# A minibinder for galectin-1-like isoform X1

The target is galectin-1-like isoform X1 from Hyperolius riggenbachi.

Target sequence: MKRWTNPKSVGNVNGVSATNLRLKLNQGLRVKGYIPKDSPGFAINVGKDSNNFALHFNPRFDQNGDTKKTILNSLQGGVWGAEEKKDVFPFKQGAETTVFFKFQGNSITVKLPSGEELSFPLPSPVDEISSVFLVGLHLKNITIE

Starting binder sequence: STRTLTFPDPDAEIPIVFRVGDEAFWLNDNGELRPVIVAGVDDDYDPRDPDELVTVFLPETGEYLEVPQKLIGLLQ

All structures and binding effects described here came from computation, and none was measured.

## The binder's strands

Round 1 tried Trp26Tyr in the binder's second strand, where the tryptophan had no lasting contact with the target. Predicted affinity was essentially unchanged, and the starting design remained the template, the best design so far and the basis for the next swap. Tyrosine made no steady contact either, so exchanging these aromatic rings apparently gave the interface little to gain or lose.

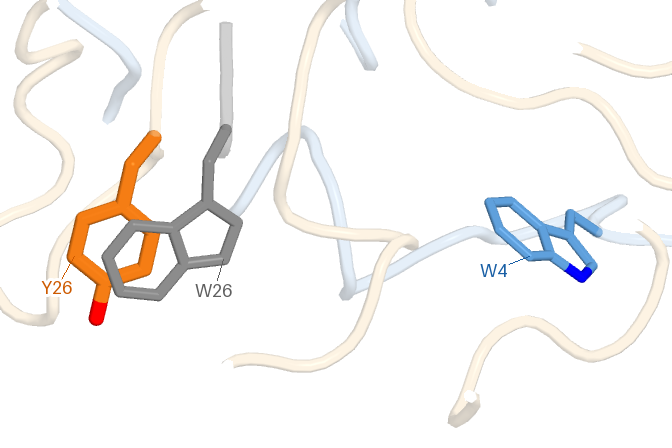
Trp26Tyr near target Trp4, with the old side chain in gray, the new one in orange and the target's residues in blue. These views use one predicted model apiece and draw its polar contacts as dashes; the text counts only contacts that most of the models share.

Round 2 combined Leu5Phe/Glu32Arg. Leu5, in the binder's first strand, was hydrogen bonded backbone to backbone with target Ile142, while Glu32, in the third strand, only grazed target Ser17. Predicted affinity decreased, and both swaps were dropped. Phe5 kept the backbone bond and added packing against Ile142, and Arg32 brushed target Ser17 and Thr19. The binder also shifted, bringing its Glu63, Leu65 and Glu66 into contact with target Lys2. The bulkier ring or the reversed charge may have forced a less favorable fit, though the pair could not be separated.

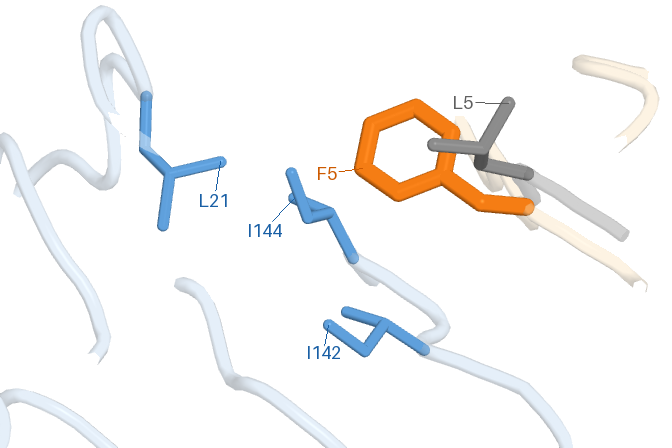
Leu5Phe with target Leu21, Ile142 and Ile144.

In round 3 the swaps were Glu32Asp/Leu65Ala, changing the glutamate beside target Ser17 and a fifth-strand leucine with no regular target partner. The result was a decrease in predicted affinity, so the template stood. Asp32 formed a hydrogen bond to Ser17, binder Asp29 gained one to target Lys8, and Ala65 stayed out of contact. These gains did not explain the decline. Aspartate is generally a poor strand former, and trimming a leucine can weaken a fold, so either swap might have cost the binder some stability.

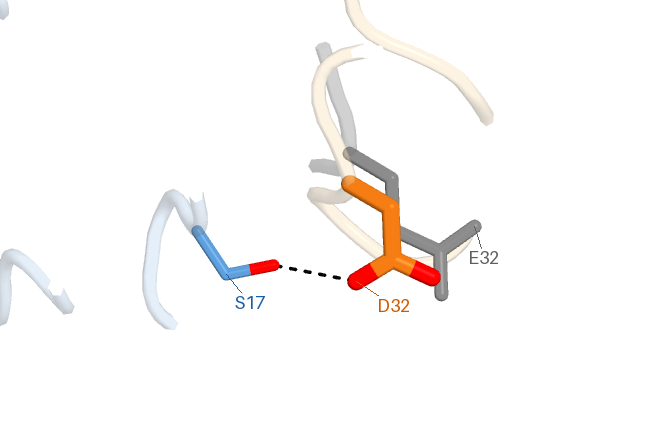
Glu32Asp beside target Ser17.

Round 4 returned to the binder's non-contacting tryptophan with Trp26Arg. Predicted affinity increased, and this variant became the template. Like tryptophan and tyrosine before it, arginine had no steady hold on the target, leaving the gain unexplained by contacts. An indirect effect was possible, such as a positive charge better suiting the surface of this acidic binder.

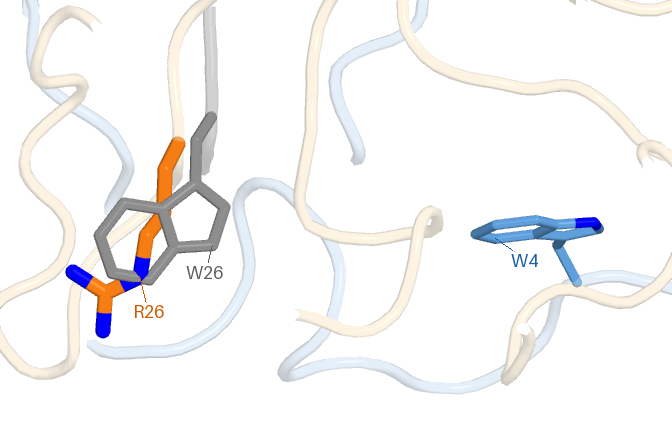
Trp26Arg near target Trp4.

## Around target Trp4 and Val16

Round 5 tested Pro50Val in a binder loop, where the proline rested against target Trp4. Predicted affinity held about level, and the swap was not kept. The binder settled in a different position, with Val50 only skimming target Asn6. The packing between proline and tryptophan therefore seemed dispensable.

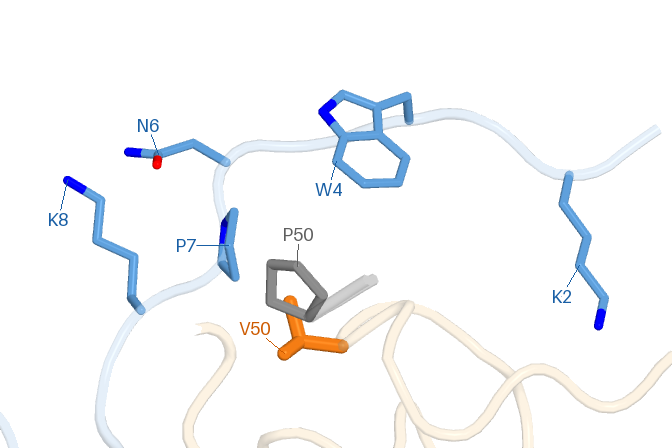
Pro50Val with target Lys2, Trp4, Asn6, Pro7 and Lys8.

Round 6 paired Leu33Val/Pro50Lys. Binder Leu33, in the third strand, lay against target Val16 and Ala18 and shared backbone hydrogen bonding with target Ser17, while Pro50 again sat on target Trp4. Predicted affinity decreased sharply, and the pair was discarded. No reliable bound arrangement emerged, so there were no new contacts to inspect. Valine may have been too short to fill the leucine's hydrophobic seat, but the new charge at position 50 could also have contributed.

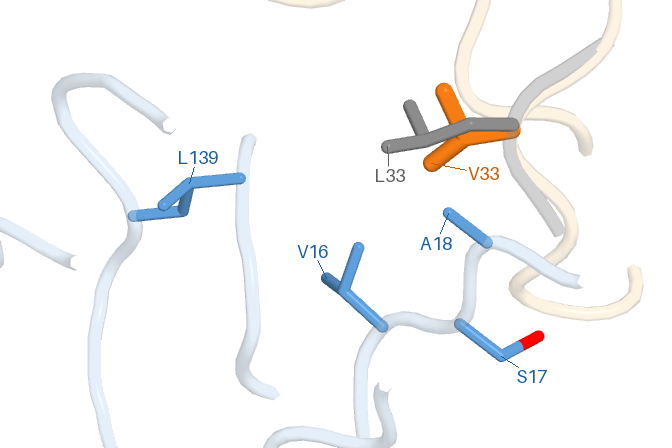
Leu33Val, laid onto the earlier design's pose, with target Val16, Ser17, Ala18 and Leu139.

Round 7 changed the same leucine, the partner of target Val16 and Ala18, with the single swap Leu33Met. A large decrease in predicted affinity followed, and Leu33 stayed. Once more the binder could not be placed with confidence. Methionine is hydrophobic and similar in volume to leucine, but it is unbranched and more flexible. Together with round 6, this suggested that the site needed leucine's particular shape as well as its nonpolar character.

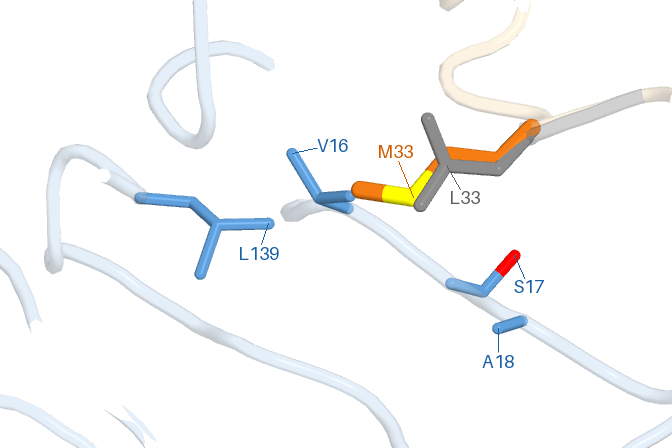
Leu33Met, laid onto the earlier design's pose, with target Val16, Ser17, Ala18 and Leu139.

Round 8 introduced Pro8Phe/Lys70Gln, both in binder loops. Pro8 had lightly touched target Trp4, and Lys70 had packed against it. Predicted affinity decreased steeply, leaving the template as it was. The variant had no dependable binding mode. A large ring at position 8 might have crowded the interface, or glutamine might have fitted poorly at position 70, but neither swap was tested alone.

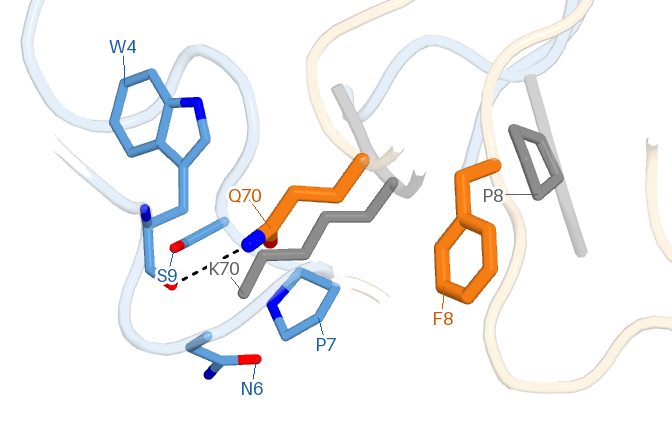
Lys70Gln and Pro8Phe with target Trp4, Asn6, Pro7 and Ser9.

## Along the target strand around Lys140 and Asn141

Round 9 made the swap Asp9Trp in the loop after the binder's first strand. The aspartate lay against target Lys140 and formed a salt bridge with it, but was also close to the like charge of target Glu96. Predicted affinity increased, and Trp9 entered the template. The new ring packed against target Tyr34 and Lys140. It probably helped both by removing repulsion from Glu96 and by covering the tyrosine ring and the lysine's hydrocarbon stem. An exposed salt bridge is often worth little, because water already solvates both charges well.

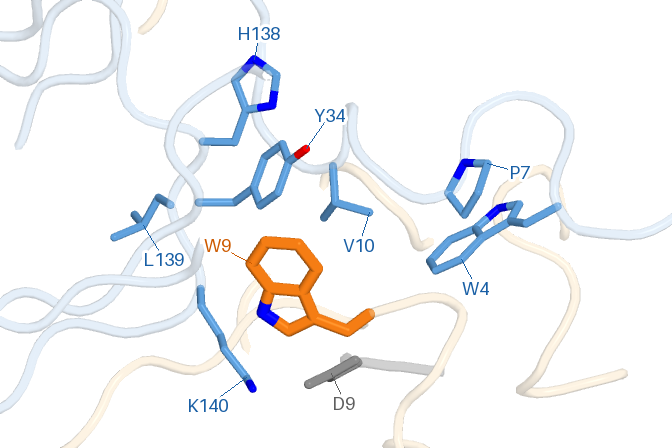
Asp9Trp with nearby target residues, including Val10, Tyr34, Leu139 and Lys140.

Round 10 examined Thr4His in the binder's first strand. The threonine nestled against target Asn141 and Thr143 and hydrogen bonded to the latter. There was a large decrease in predicted affinity, and threonine was retained. The histidine variant yielded no trustworthy complex. Threonine's branched side chain favors a strand and holds a hydroxyl close to the backbone, and the larger histidine ring probably could not reproduce that close fit.

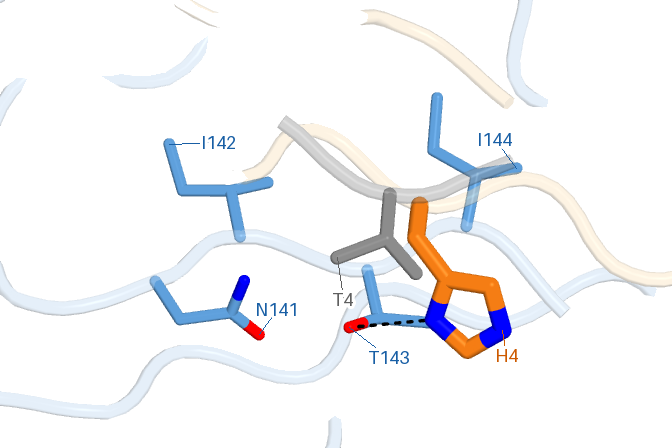
Thr4His opposite target Asn141, Ile142, Thr143 and Ile144.

The swaps in round 11 were Thr6Gln/Leu27Ile. Binder Thr6 had leaned on target Asn141 from the first strand, and Leu27 on target Val16 from the second. Together they increased predicted affinity, and both were carried forward. Gln6 kept the packing and added a hydrogen bond to Asn141, while Ile27 remained on Val16. Elsewhere, binder Phe7 gained packing against target Lys140, and binder Arg34 lost a hydrogen bond to target Thr19. Glutamine's longer reach and amide group offered a plausible explanation, although the strand-favoring isoleucine may have shared the credit.

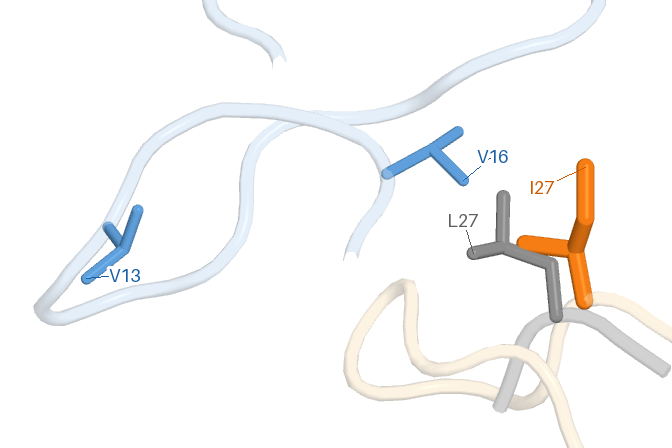
Leu27Ile with target Val13 and Val16.

Round 12 applied Gln6Ala to the binder glutamine that packed against and hydrogen bonded to target Asn141. Predicted affinity decreased, so Gln6 was kept. Alanine made only glancing contact with target Lys140 and Asn141, and binder Thr4 lost its own packing on Asn141. This single swap supported a real role for the glutamine side chain, which may also have steadied its neighbors along the strand.

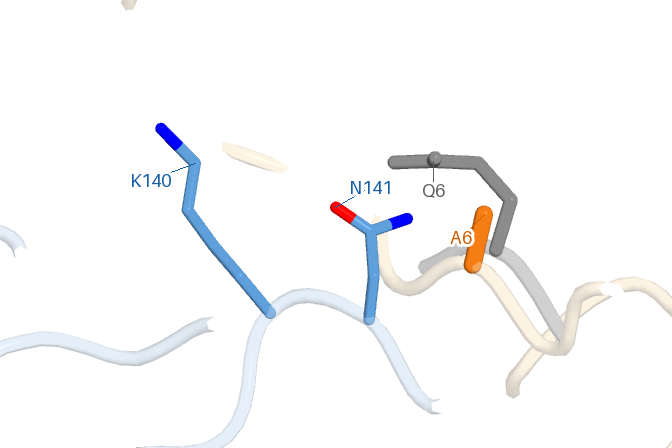
Gln6Ala beside target Lys140 and Asn141.

Round 13 brought together Leu5Ile/Lys70Arg. Binder Leu5 was joined to target Ile142 through the backbone, and in this template Lys70 only brushed target Trp4. An increase in predicted affinity made the pair part of the template. Ile5 preserved the backbone bond, and Arg70 lay against target Gly11. Isoleucine's preference for strands may have stabilized the pairing with the target, or arginine may have supplied useful surface contact. The round did not distinguish between the two.

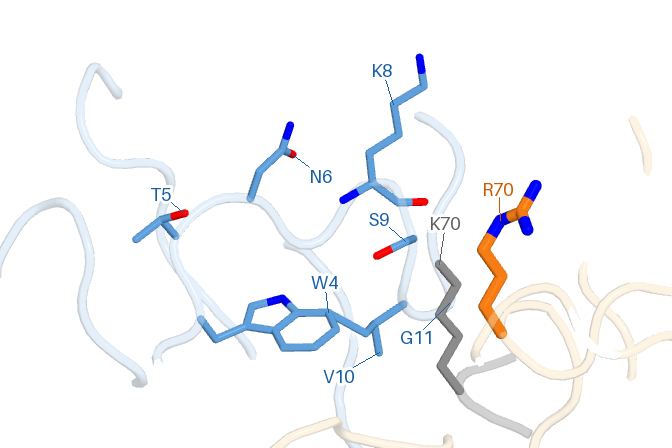
Lys70Arg with the target's Trp4, Thr5, Asn6, Lys8, Ser9, Val10 and Gly11.

## The target's N-terminal loop and the neighboring strand pair

Round 14 tried Pro8Leu, at a binder loop residue that by then made only faint contact with target Val10. Predicted affinity hardly moved, and the proline stayed. Leu8 packed against target Trp4, and binder Trp9 gained contact with target Glu96, without any clear benefit. Proline was evidently not essential here, so merely losing it was unlikely to explain round 8.

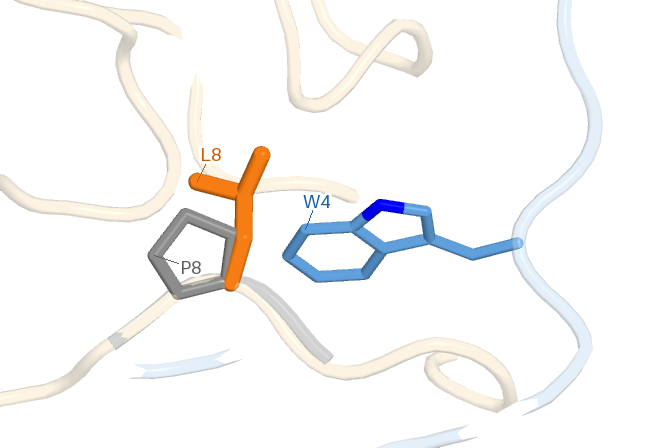
Pro8Leu next to target Trp4.

In round 15, Arg70Asn replaced the binder arginine that lay on target Gly11. Predicted affinity stayed about the same, and the template kept Arg70. The binder shifted, Asn70 settled against target Trp4, and binder Pro10 lost its packing on target Val10. A positive charge at position 70 thus seemed unnecessary. This hinted that Ile5 had mattered in round 13, though it did not isolate that swap.

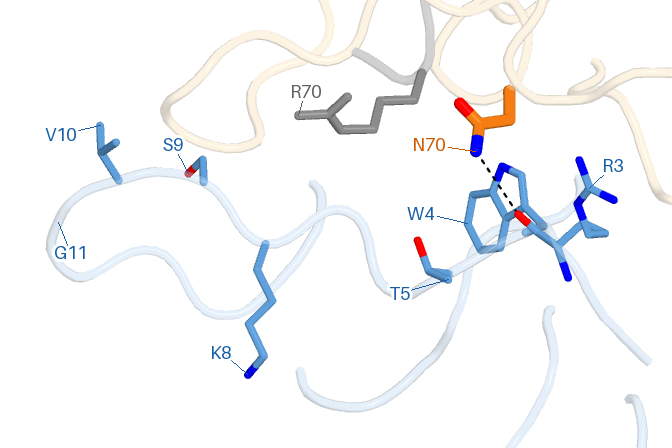
Arg70Asn with nearby target residues, including Trp4, Val10 and Gly11.

Round 16 combined Gln6Glu/Phe7Ile in the binder's first strand. In this template, Gln6 packed against target Asn141 and hydrogen bonded both to it and to the backbone of target Lys140. Phe7 covered target Leu139 and Lys140 and paired with the Lys140 backbone. Predicted affinity decreased greatly, and neither swap was adopted. Glu6 still touched Asn141 but lost the hydrogen bonds, whereas Ile7 kept the phenylalanine's partners. Binder Arg70 gained contact with target Trp4, and binder Pro10 came away from target Val10. Glutamate, like alanine, cannot donate a side-chain hydrogen bond, which fitted the losses at position 6. The smaller Ile7 may also have filled its site less well.

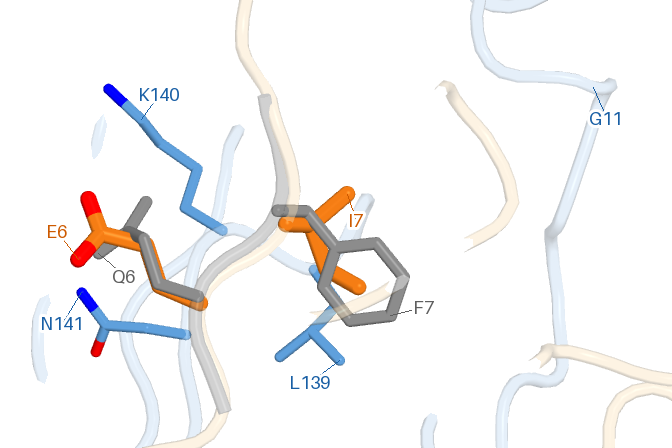
Phe7Ile and Gln6Glu with target Gly11, Leu139, Lys140 and Asn141.

## The whole interface

The best design overall was the template from round 13, carrying Leu5Ile/Thr6Gln/Asp9Trp/Trp26Arg/Leu27Ile/Lys70Arg. Its predicted affinity was far higher than that of the starting design, and its interface was modelled with confidence.

Final binder sequence: STRTIQFPWPDAEIPIVFRVGDEAFRINDNGELRPVIVAGVDDDYDPRDPDELVTVFLPETGEYLEVPQRLIGLLQ

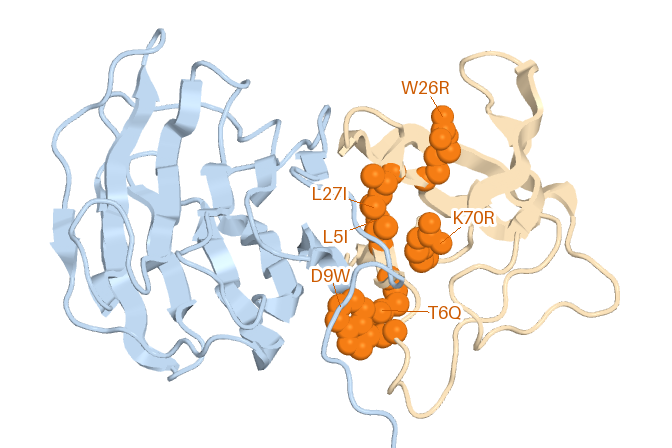
The final complex, with the target in pale blue, the binder in pale orange and the side chains that differ from the start as orange spheres.

The predictions favored a binder anchored by backbone pairing along two target strands. Binder Arg3, Ile5 and Phe7 paired with target Ile144, Ile142 and Lys140, while binder Gly31 and Leu33 paired with target Ser17. Along the first strand, they favored a compact threonine at position 4 facing target Thr143 and a hydrogen-bond-donating glutamine at position 6 facing Asn141. Phenylalanine at position 7 covered target Leu139, and at position 9 tryptophan was preferred to aspartate, lying against target Val10, Tyr34, Leu139 and Lys140.

On the hydrophobic patch around target Val16, the predictions favored leucine at binder position 33. Isoleucines at positions 5 and 27 belonged to the best design, although each arrived with a second swap. Arginine was preferred at position 26 for reasons the contacts did not reveal, and loop positions 8, 50 and 70 each tolerated a substitution.

The clearest things to avoid were histidine at position 4, alanine at position 6 and methionine at position 33. Phe5, Glu6, Ile7, Phe8, Arg32, Asp32, Val33, Lys50, Ala65 and Gln70 in the binder were disfavored only as members of pairs, so their individual costs remained uncertain. Across the rounds, the predictions favored well-fitted side chains on the paired strands over extra contacts at the edge of the interface.